# Designing an antibody against a HicB antitoxin

The target was a type II toxin-antitoxin system HicB family antitoxin from Streptococcus.

Target sequence: MIKNYPAIFHNEANGRYWVEFPDFAGGTQGDNLEEARRNAKEFLSGVLETYYIEKMPLPDPSNLDTLCTCDGHVEFVEV

Starting antibody Fv, numbered sequentially along each chain: VH: QVQLVQSGAEVKKPGSSVKVSCKASGYRFRVFPIHWVRQAPGQGLEWMGEIQPSSGFTDYNQRFKGRVTITADESTSTAYMELSSLRSEDTAVYYCARLANLRGKLDVIWGQGTLVTVSS VL: DIVMTQTPLSLSVTPGQPASISCRSSQSLLRHNGDTSLHWYLQKPGQSPQLLIYEVSNRASGVPDRFSGSGSGTDFTLKISRVEAEDVGVYYCMQDLNNRLTFGQGTKLEIK

All structures and binding effects here come from computational prediction, not laboratory measurement.

## 1. Heavy-chain R28D

Heavy-chain R28, in CDR-H1, formed a salt bridge with target E49 and rested against I53. Our model suggested that swapping it for aspartate did not affect recognition. D28 put a negative charge beside E49, and heavy-chain D59 lost its hydrogen bond to target Q29. Apparently neither original bond was essential. The starting design remained the parent.

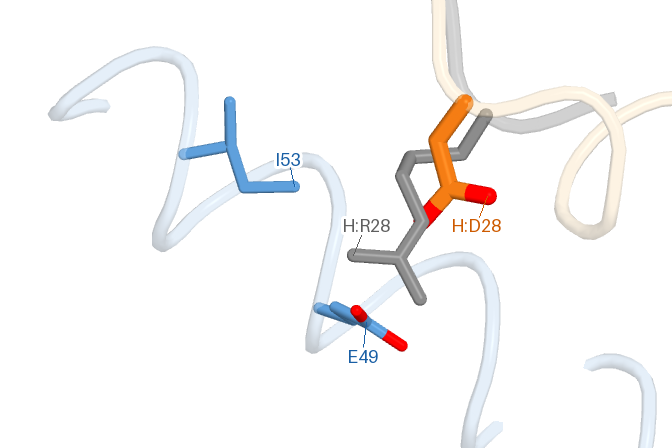
Heavy-chain R28D near target E49 and I53, with the old side chain gray, the new one orange and target residues blue. Each close-up shows one of several predicted models, with close polar atoms joined by dashes; the description keeps to bonds found in a majority of the models.

## 2. Heavy-chain N101V

In CDR-H3, heavy-chain N101 lay against target A25. Valine appeared inconsequential for predicted binding and was not kept. It touched the same alanine, suggesting that a nonpolar side chain of similar size offered nothing extra.

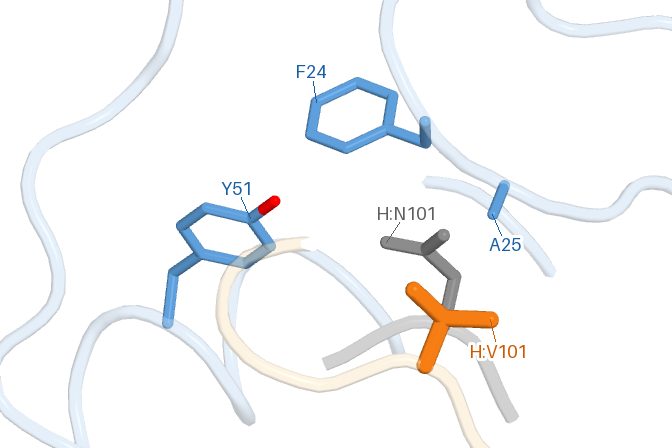
Heavy-chain N101V with target F24, A25 and Y51.

## 3. Heavy-chain N101Y / light-chain H32S

This variant changed heavy-chain N101 again, along with light-chain H32 in CDR-L1. The histidine touched target I8, E20 and C68, hydrogen bonding to the last two. The pair was predicted to bind far more tightly and became the parent.

Y101 still contacted target A25. S32 gave up the histidine's packing but kept hydrogen bonds to E20 and made a backbone-to-backbone bond with C68. A smaller residue may have let the backbones fit together better, though this variant could not separate the two swaps.

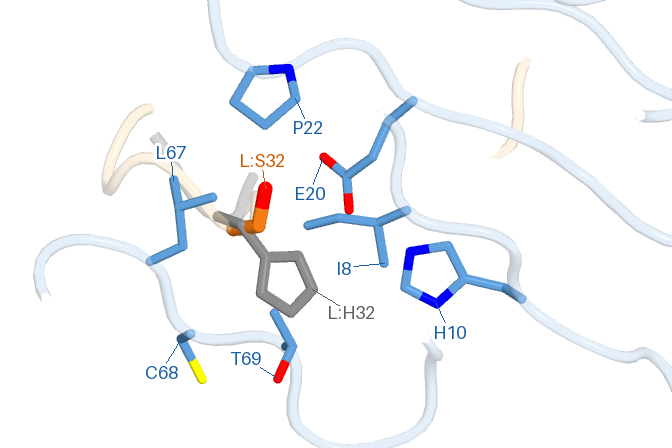
Light-chain H32S with target I8, E20, P22 and C68.

## 4. Heavy-chain R28T

Threonine replaced heavy-chain R28, which still paired with target E49 and touched I53. The model suggested unchanged recognition, so the parent stayed. T28 only grazed target E49, T50 and I53, while heavy-chain R30 gained a salt bridge to target E42, possibly offsetting the loss.

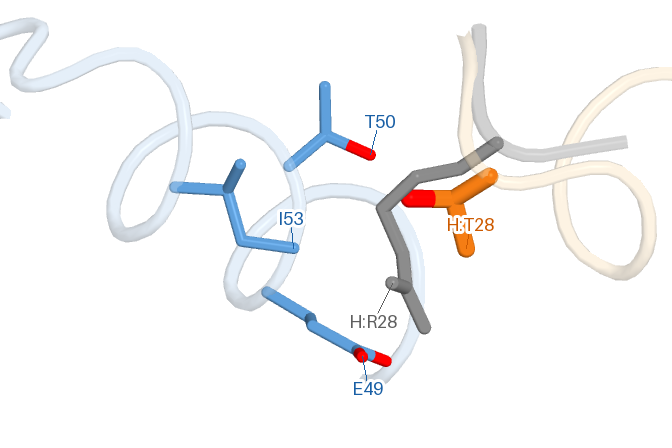
Heavy-chain R28T beside target E49, T50 and I53.

## 5. Light-chain N33Y

Light-chain N33, in CDR-L1, sat against target P22 and hydrogen bonded to its backbone. Tyrosine appeared detrimental to predicted binding and was dropped. Its ring contacted target E20, P22 and A25, but the P22 hydrogen bond disappeared. New bonds from neighboring light-chain R31 and S32 did not compensate, suggesting that the compact amide suited this spot better.

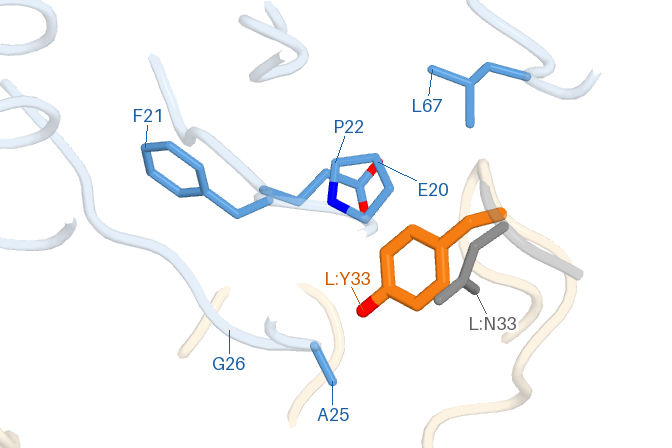
Light-chain N33Y with target E20, P22 and A25.

## 6. Heavy-chain S55N

Heavy-chain S55, in CDR-H2, scarcely reached target N39. With asparagine there, predicted binding was on par with the parent, which was retained. The longer side chain hydrogen bonded to target N39 and E42. Such bonds may only repay the cost of pulling polar groups away from water.

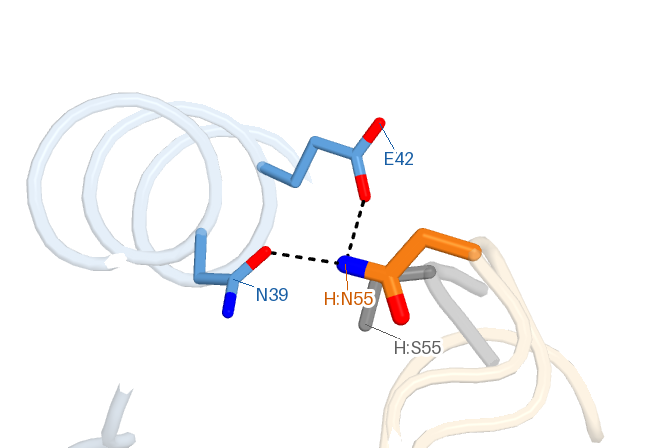
Heavy-chain S55N near target N39 and E42.

## 7. Heavy-chain Y101I

Isoleucine replaced heavy-chain Y101, whose partner was target A25. Our model suggested that this severely hindered recognition, so tyrosine stayed. I101 still touched A25, but heavy-chain R103 lost its backbone hydrogen bond to target Y51. The broad ring may have supported the loop in a way that a branched aliphatic side chain could not.

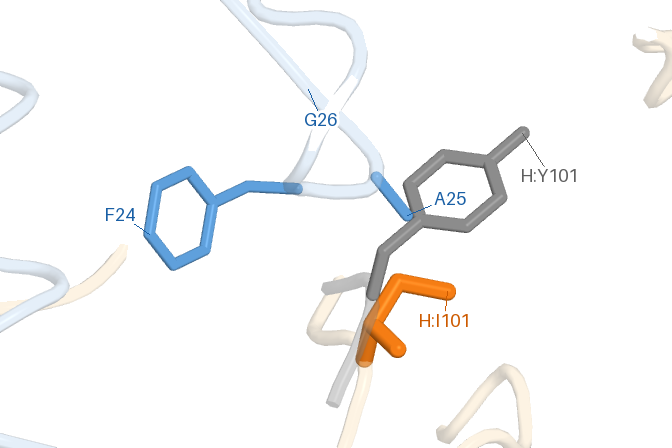
Heavy-chain Y101I with target F24, A25 and G26.

## 8. Heavy-chain Y101L/R103G

Two CDR-H3 residues changed together: Y101, against target A25, and R103, which touched target M56 and bonded to Y51 through its backbone. The combination appeared highly detrimental to predicted binding and was set aside.

L101 retained the A25 contact, and G103 kept the Y51 bond while losing M56. Removing the aromatic ring was a plausible cause, given variant 7, but neither swap was tested alone.

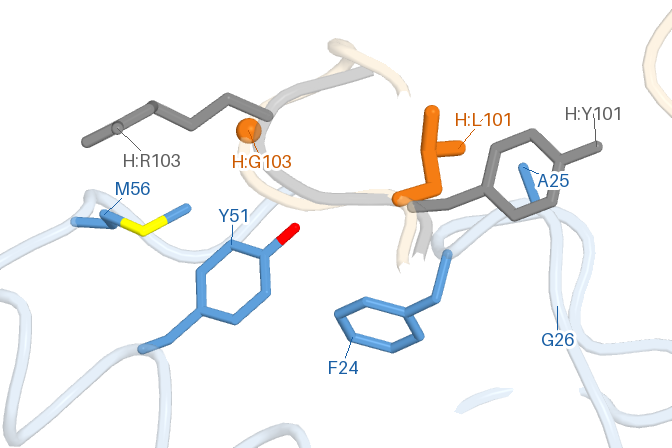
Heavy-chain Y101L/R103G with target A25, Y51 and M56.

## 9. Heavy-chain S54K / light-chain N99Y

Heavy-chain S54, in CDR-H2, brushed target E42. Light-chain N99, in CDR-L3, touched target Q29 and hydrogen bonded to the T28 backbone. With both swapped, expected affinity was about level with the parent, and neither was kept.

K54 leaned on E42, while Y99 spread across target W18 and G26 through Q29, bonding to the backbones of V19 and G27. The contacts did not explain why this broader footprint brought no gain.

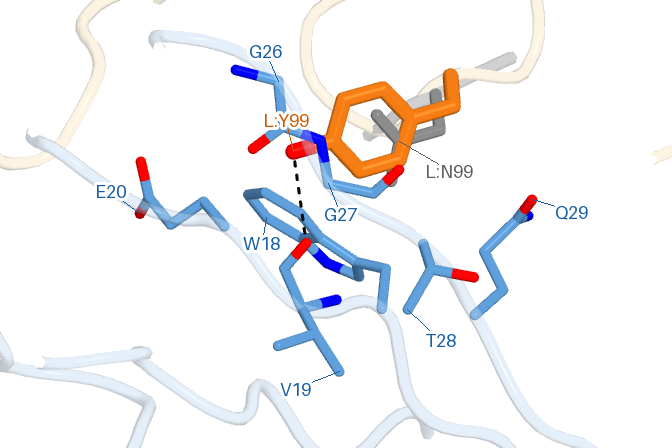
Light-chain N99Y with target W18, V19 and G26 through Q29.

## 10. Heavy-chain R103H / light-chain R100G

Two arginines were replaced. Heavy-chain R103 contacted target Y51 and M56, while light-chain R100, in CDR-L3, sat near the similarly charged target R16. The model suggested much poorer recognition, and the parent stood. It could not place this antibody reliably on the target, leaving no trustworthy contacts from which to assign a cause.

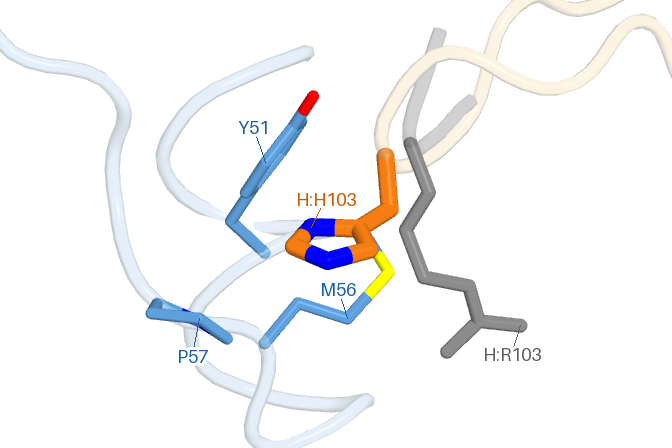
Heavy-chain R103H with target Y51, M56 and P57.

## 11. Heavy-chain R28L/R103G

This variant removed the salt bridge between heavy-chain R28 and target E49, plus the heavy-chain R103 side chain that met target M56. The swaps appeared beneficial to predicted binding, and both were carried forward.

L28 rested against E49, G103 preserved the backbone bond to target Y51, and heavy-chain E50 lost its hydrogen bond to target Q29. These contacts did not explain the gain, and neither swap could claim it alone. Since glycine was acceptable here, Y101L became the likelier culprit in variant 8.

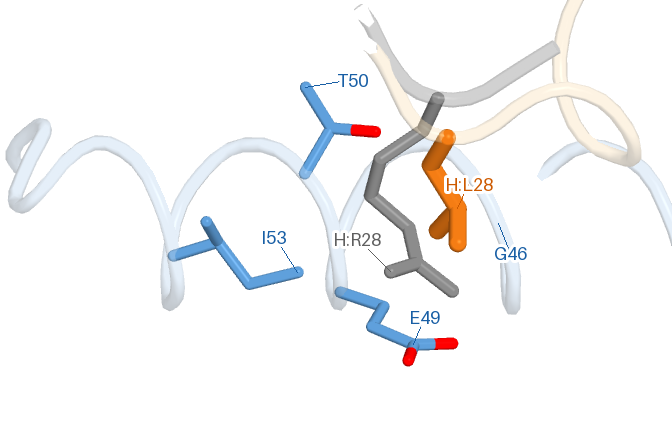
Heavy-chain R28L beside target G46, E49, T50 and I53.

## 12. Light-chain S32I/R100Y

Light-chain S32 hydrogen bonded to target E20 and C68, and light-chain R100 remained near target R16. With isoleucine and tyrosine in their places, predicted binding was far looser, so the parent stayed.

I32 pressed against target I8, E20, P22 and C68 but lost the C68 backbone bond and one bond to E20. Y100 touched target Q29. Bulk at position 32 may have pushed the backbones apart. However, variant 10 had also removed R100, so that arginine might have mattered despite its positive neighbor.

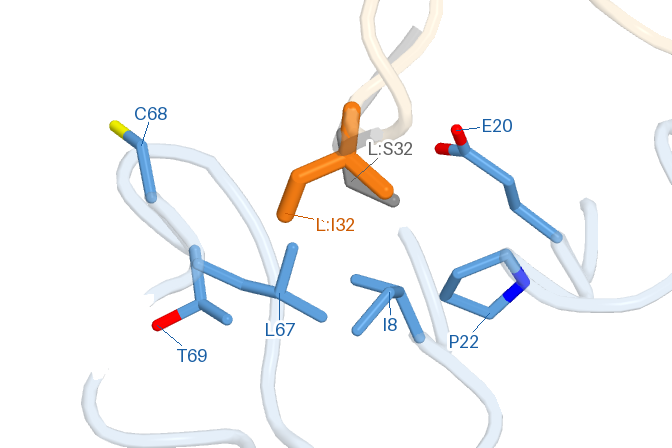
Light-chain S32I with target I8, E20, P22 and C68.

## 13. Heavy-chain E50D / light-chain R31G

Both original residues made only glancing contacts: heavy-chain E50 in CDR-H2 with target Q29, and light-chain R31 in CDR-L1 with target E20 and A25. Our model suggested that shortening them hindered recognition, and the pair was dropped.

D50 still skimmed Q29, as G31 did E20, and some contacts formed elsewhere. The loss had no clear explanation at the interface, though either old residue may have helped shape its loop.

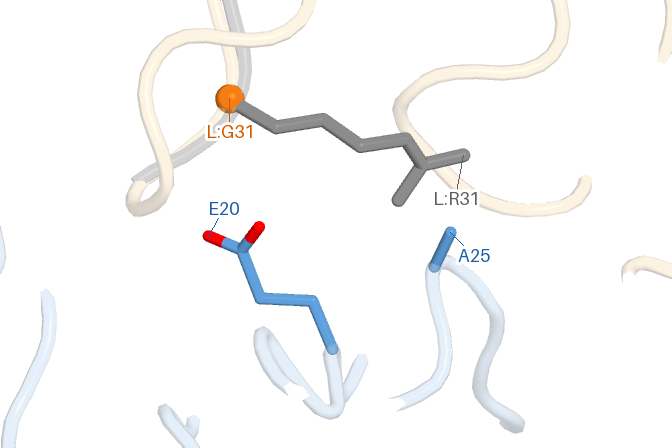
Light-chain R31G near target E20 and A25.

## 14. Heavy-chain L28T / light-chain N33Y

Heavy-chain L28 lay against target E49, and light-chain N33 held its bond to the target P22 backbone. Swapping both appeared detrimental to modelled binding, leaving the parent in place.

T28 made only faint contacts. Y33 covered target E20, P22 and A25, exchanging the P22 backbone bond for one to A25. Tyrosine was the likelier cause, since it had been unfavorable alone, whereas threonine had matched arginine at position 28.

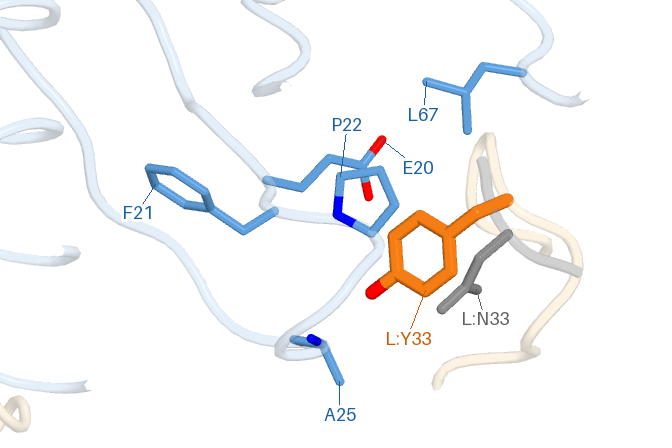
Light-chain N33Y with target E20, F21, P22, A25 and L67.

## 15. Light-chain S32G

Glycine removed the side chain of light-chain S32, a residue bonded to target E20 and C68. The variant was predicted to bind more tightly and became the parent.

G32 lost the side-chain bond to E20 but kept both backbone bonds. Elsewhere, heavy-chain E50 regained its bond to target Q29, and heavy-chain F57 lost contact with target E35. The backbone probably did the important work at position 32, and glycine may have eased its fit.

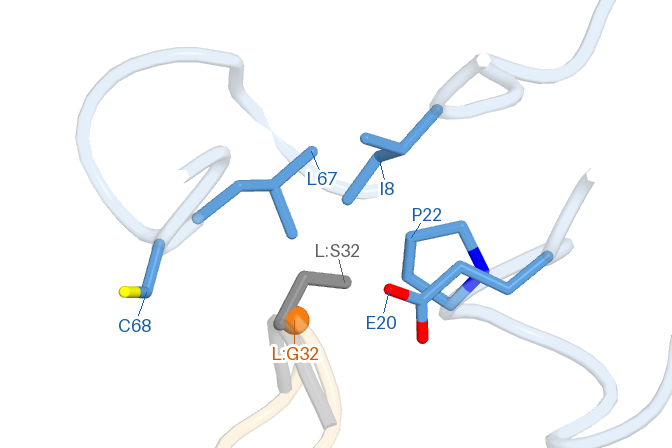
Light-chain S32G with target E20, P22 and C68.

## 16. Light-chain L29V/G32S

Serine returned at light-chain G32, whose backbone held target E20 and C68. Valine replaced nearby light-chain L29, which had no consistent target contact. The model suggested essentially unchanged recognition, so the parent was kept.

S32 recovered its extra E20 bond, and V29 made no lasting contact. Light-chain N33 lost its hold on target P22, and CDR-L3 contacts shifted around target W18. Valine may have offset the return of serine, making glycine's advantage dependent on the surrounding loop.

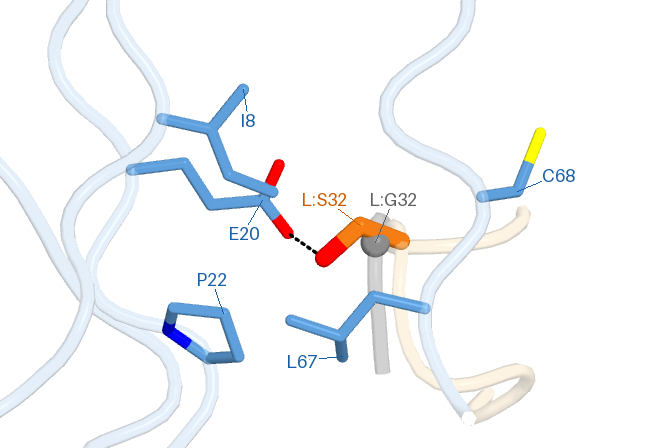
Light-chain G32S with target I8, E20, P22 and C68.

## The resulting design

Variant 15 was the best overall, with a confidently modelled interface and far better predicted binding than the start. It carried heavy-chain R28L/N101Y/R103G and light-chain H32G.

Final sequence: VH: QVQLVQSGAEVKKPGSSVKVSCKASGYLFRVFPIHWVRQAPGQGLEWMGEIQPSSGFTDYNQRFKGRVTITADESTSTAYMELSSLRSEDTAVYYCARLAYLGGKLDVIWGQGTLVTVSS VL: DIVMTQTPLSLSVTPGQPASISCRSSQSLLRGNGDTSLHWYLQKPGQSPQLLIYEVSNRASGVPDRFSGSGSGTDFTLKISRVEAEDVGVYYCMQDLNNRLTFGQGTKLEIK

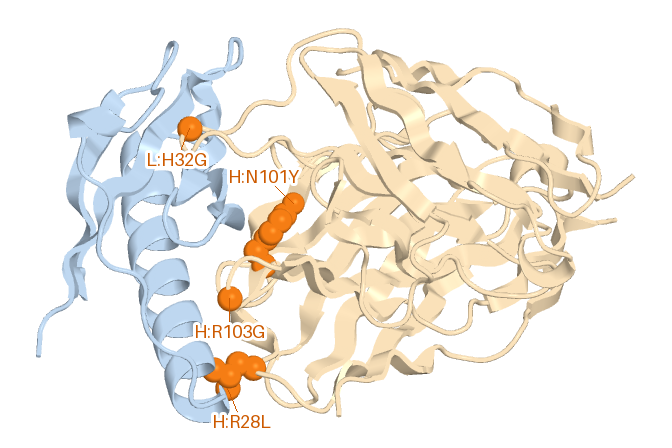
The final complex, with the target pale blue, the antibody pale orange and side chains that differ from the start as orange spheres.

## What this target wants

The predictions favored tyrosine at heavy-chain 101, against target A25, and a tiny residue at light-chain 32, glycine or serine, whose backbone could bond to target E20 and C68. They also preferred asparagine over tyrosine at light-chain 33, beside target P22. Heavy-chain 103 reached target Y51 through its backbone, and glycine served well there alongside leucine at the tolerant heavy-chain position 28.

Other modelled contacts were never varied. Hydrophobic heavy-chain V31, F32 and F57 met target G46 and V47, T50, and Q29 and G30, respectively, while light-chain L97 and N98 lay against target W18. Salt bridges joined heavy-chain R30 to target E42 and E49, and heavy-chain D59 to target R16.

The predictions argued against trading heavy-chain Y101 for an aliphatic residue. On the weaker evidence of paired swaps, they also discouraged bulk at light-chain 32, replacing light-chain R100, and shortening heavy-chain E50 together with light-chain R31. Overall, they tended to favor preserving backbone hydrogen bonds over simply adding contacts.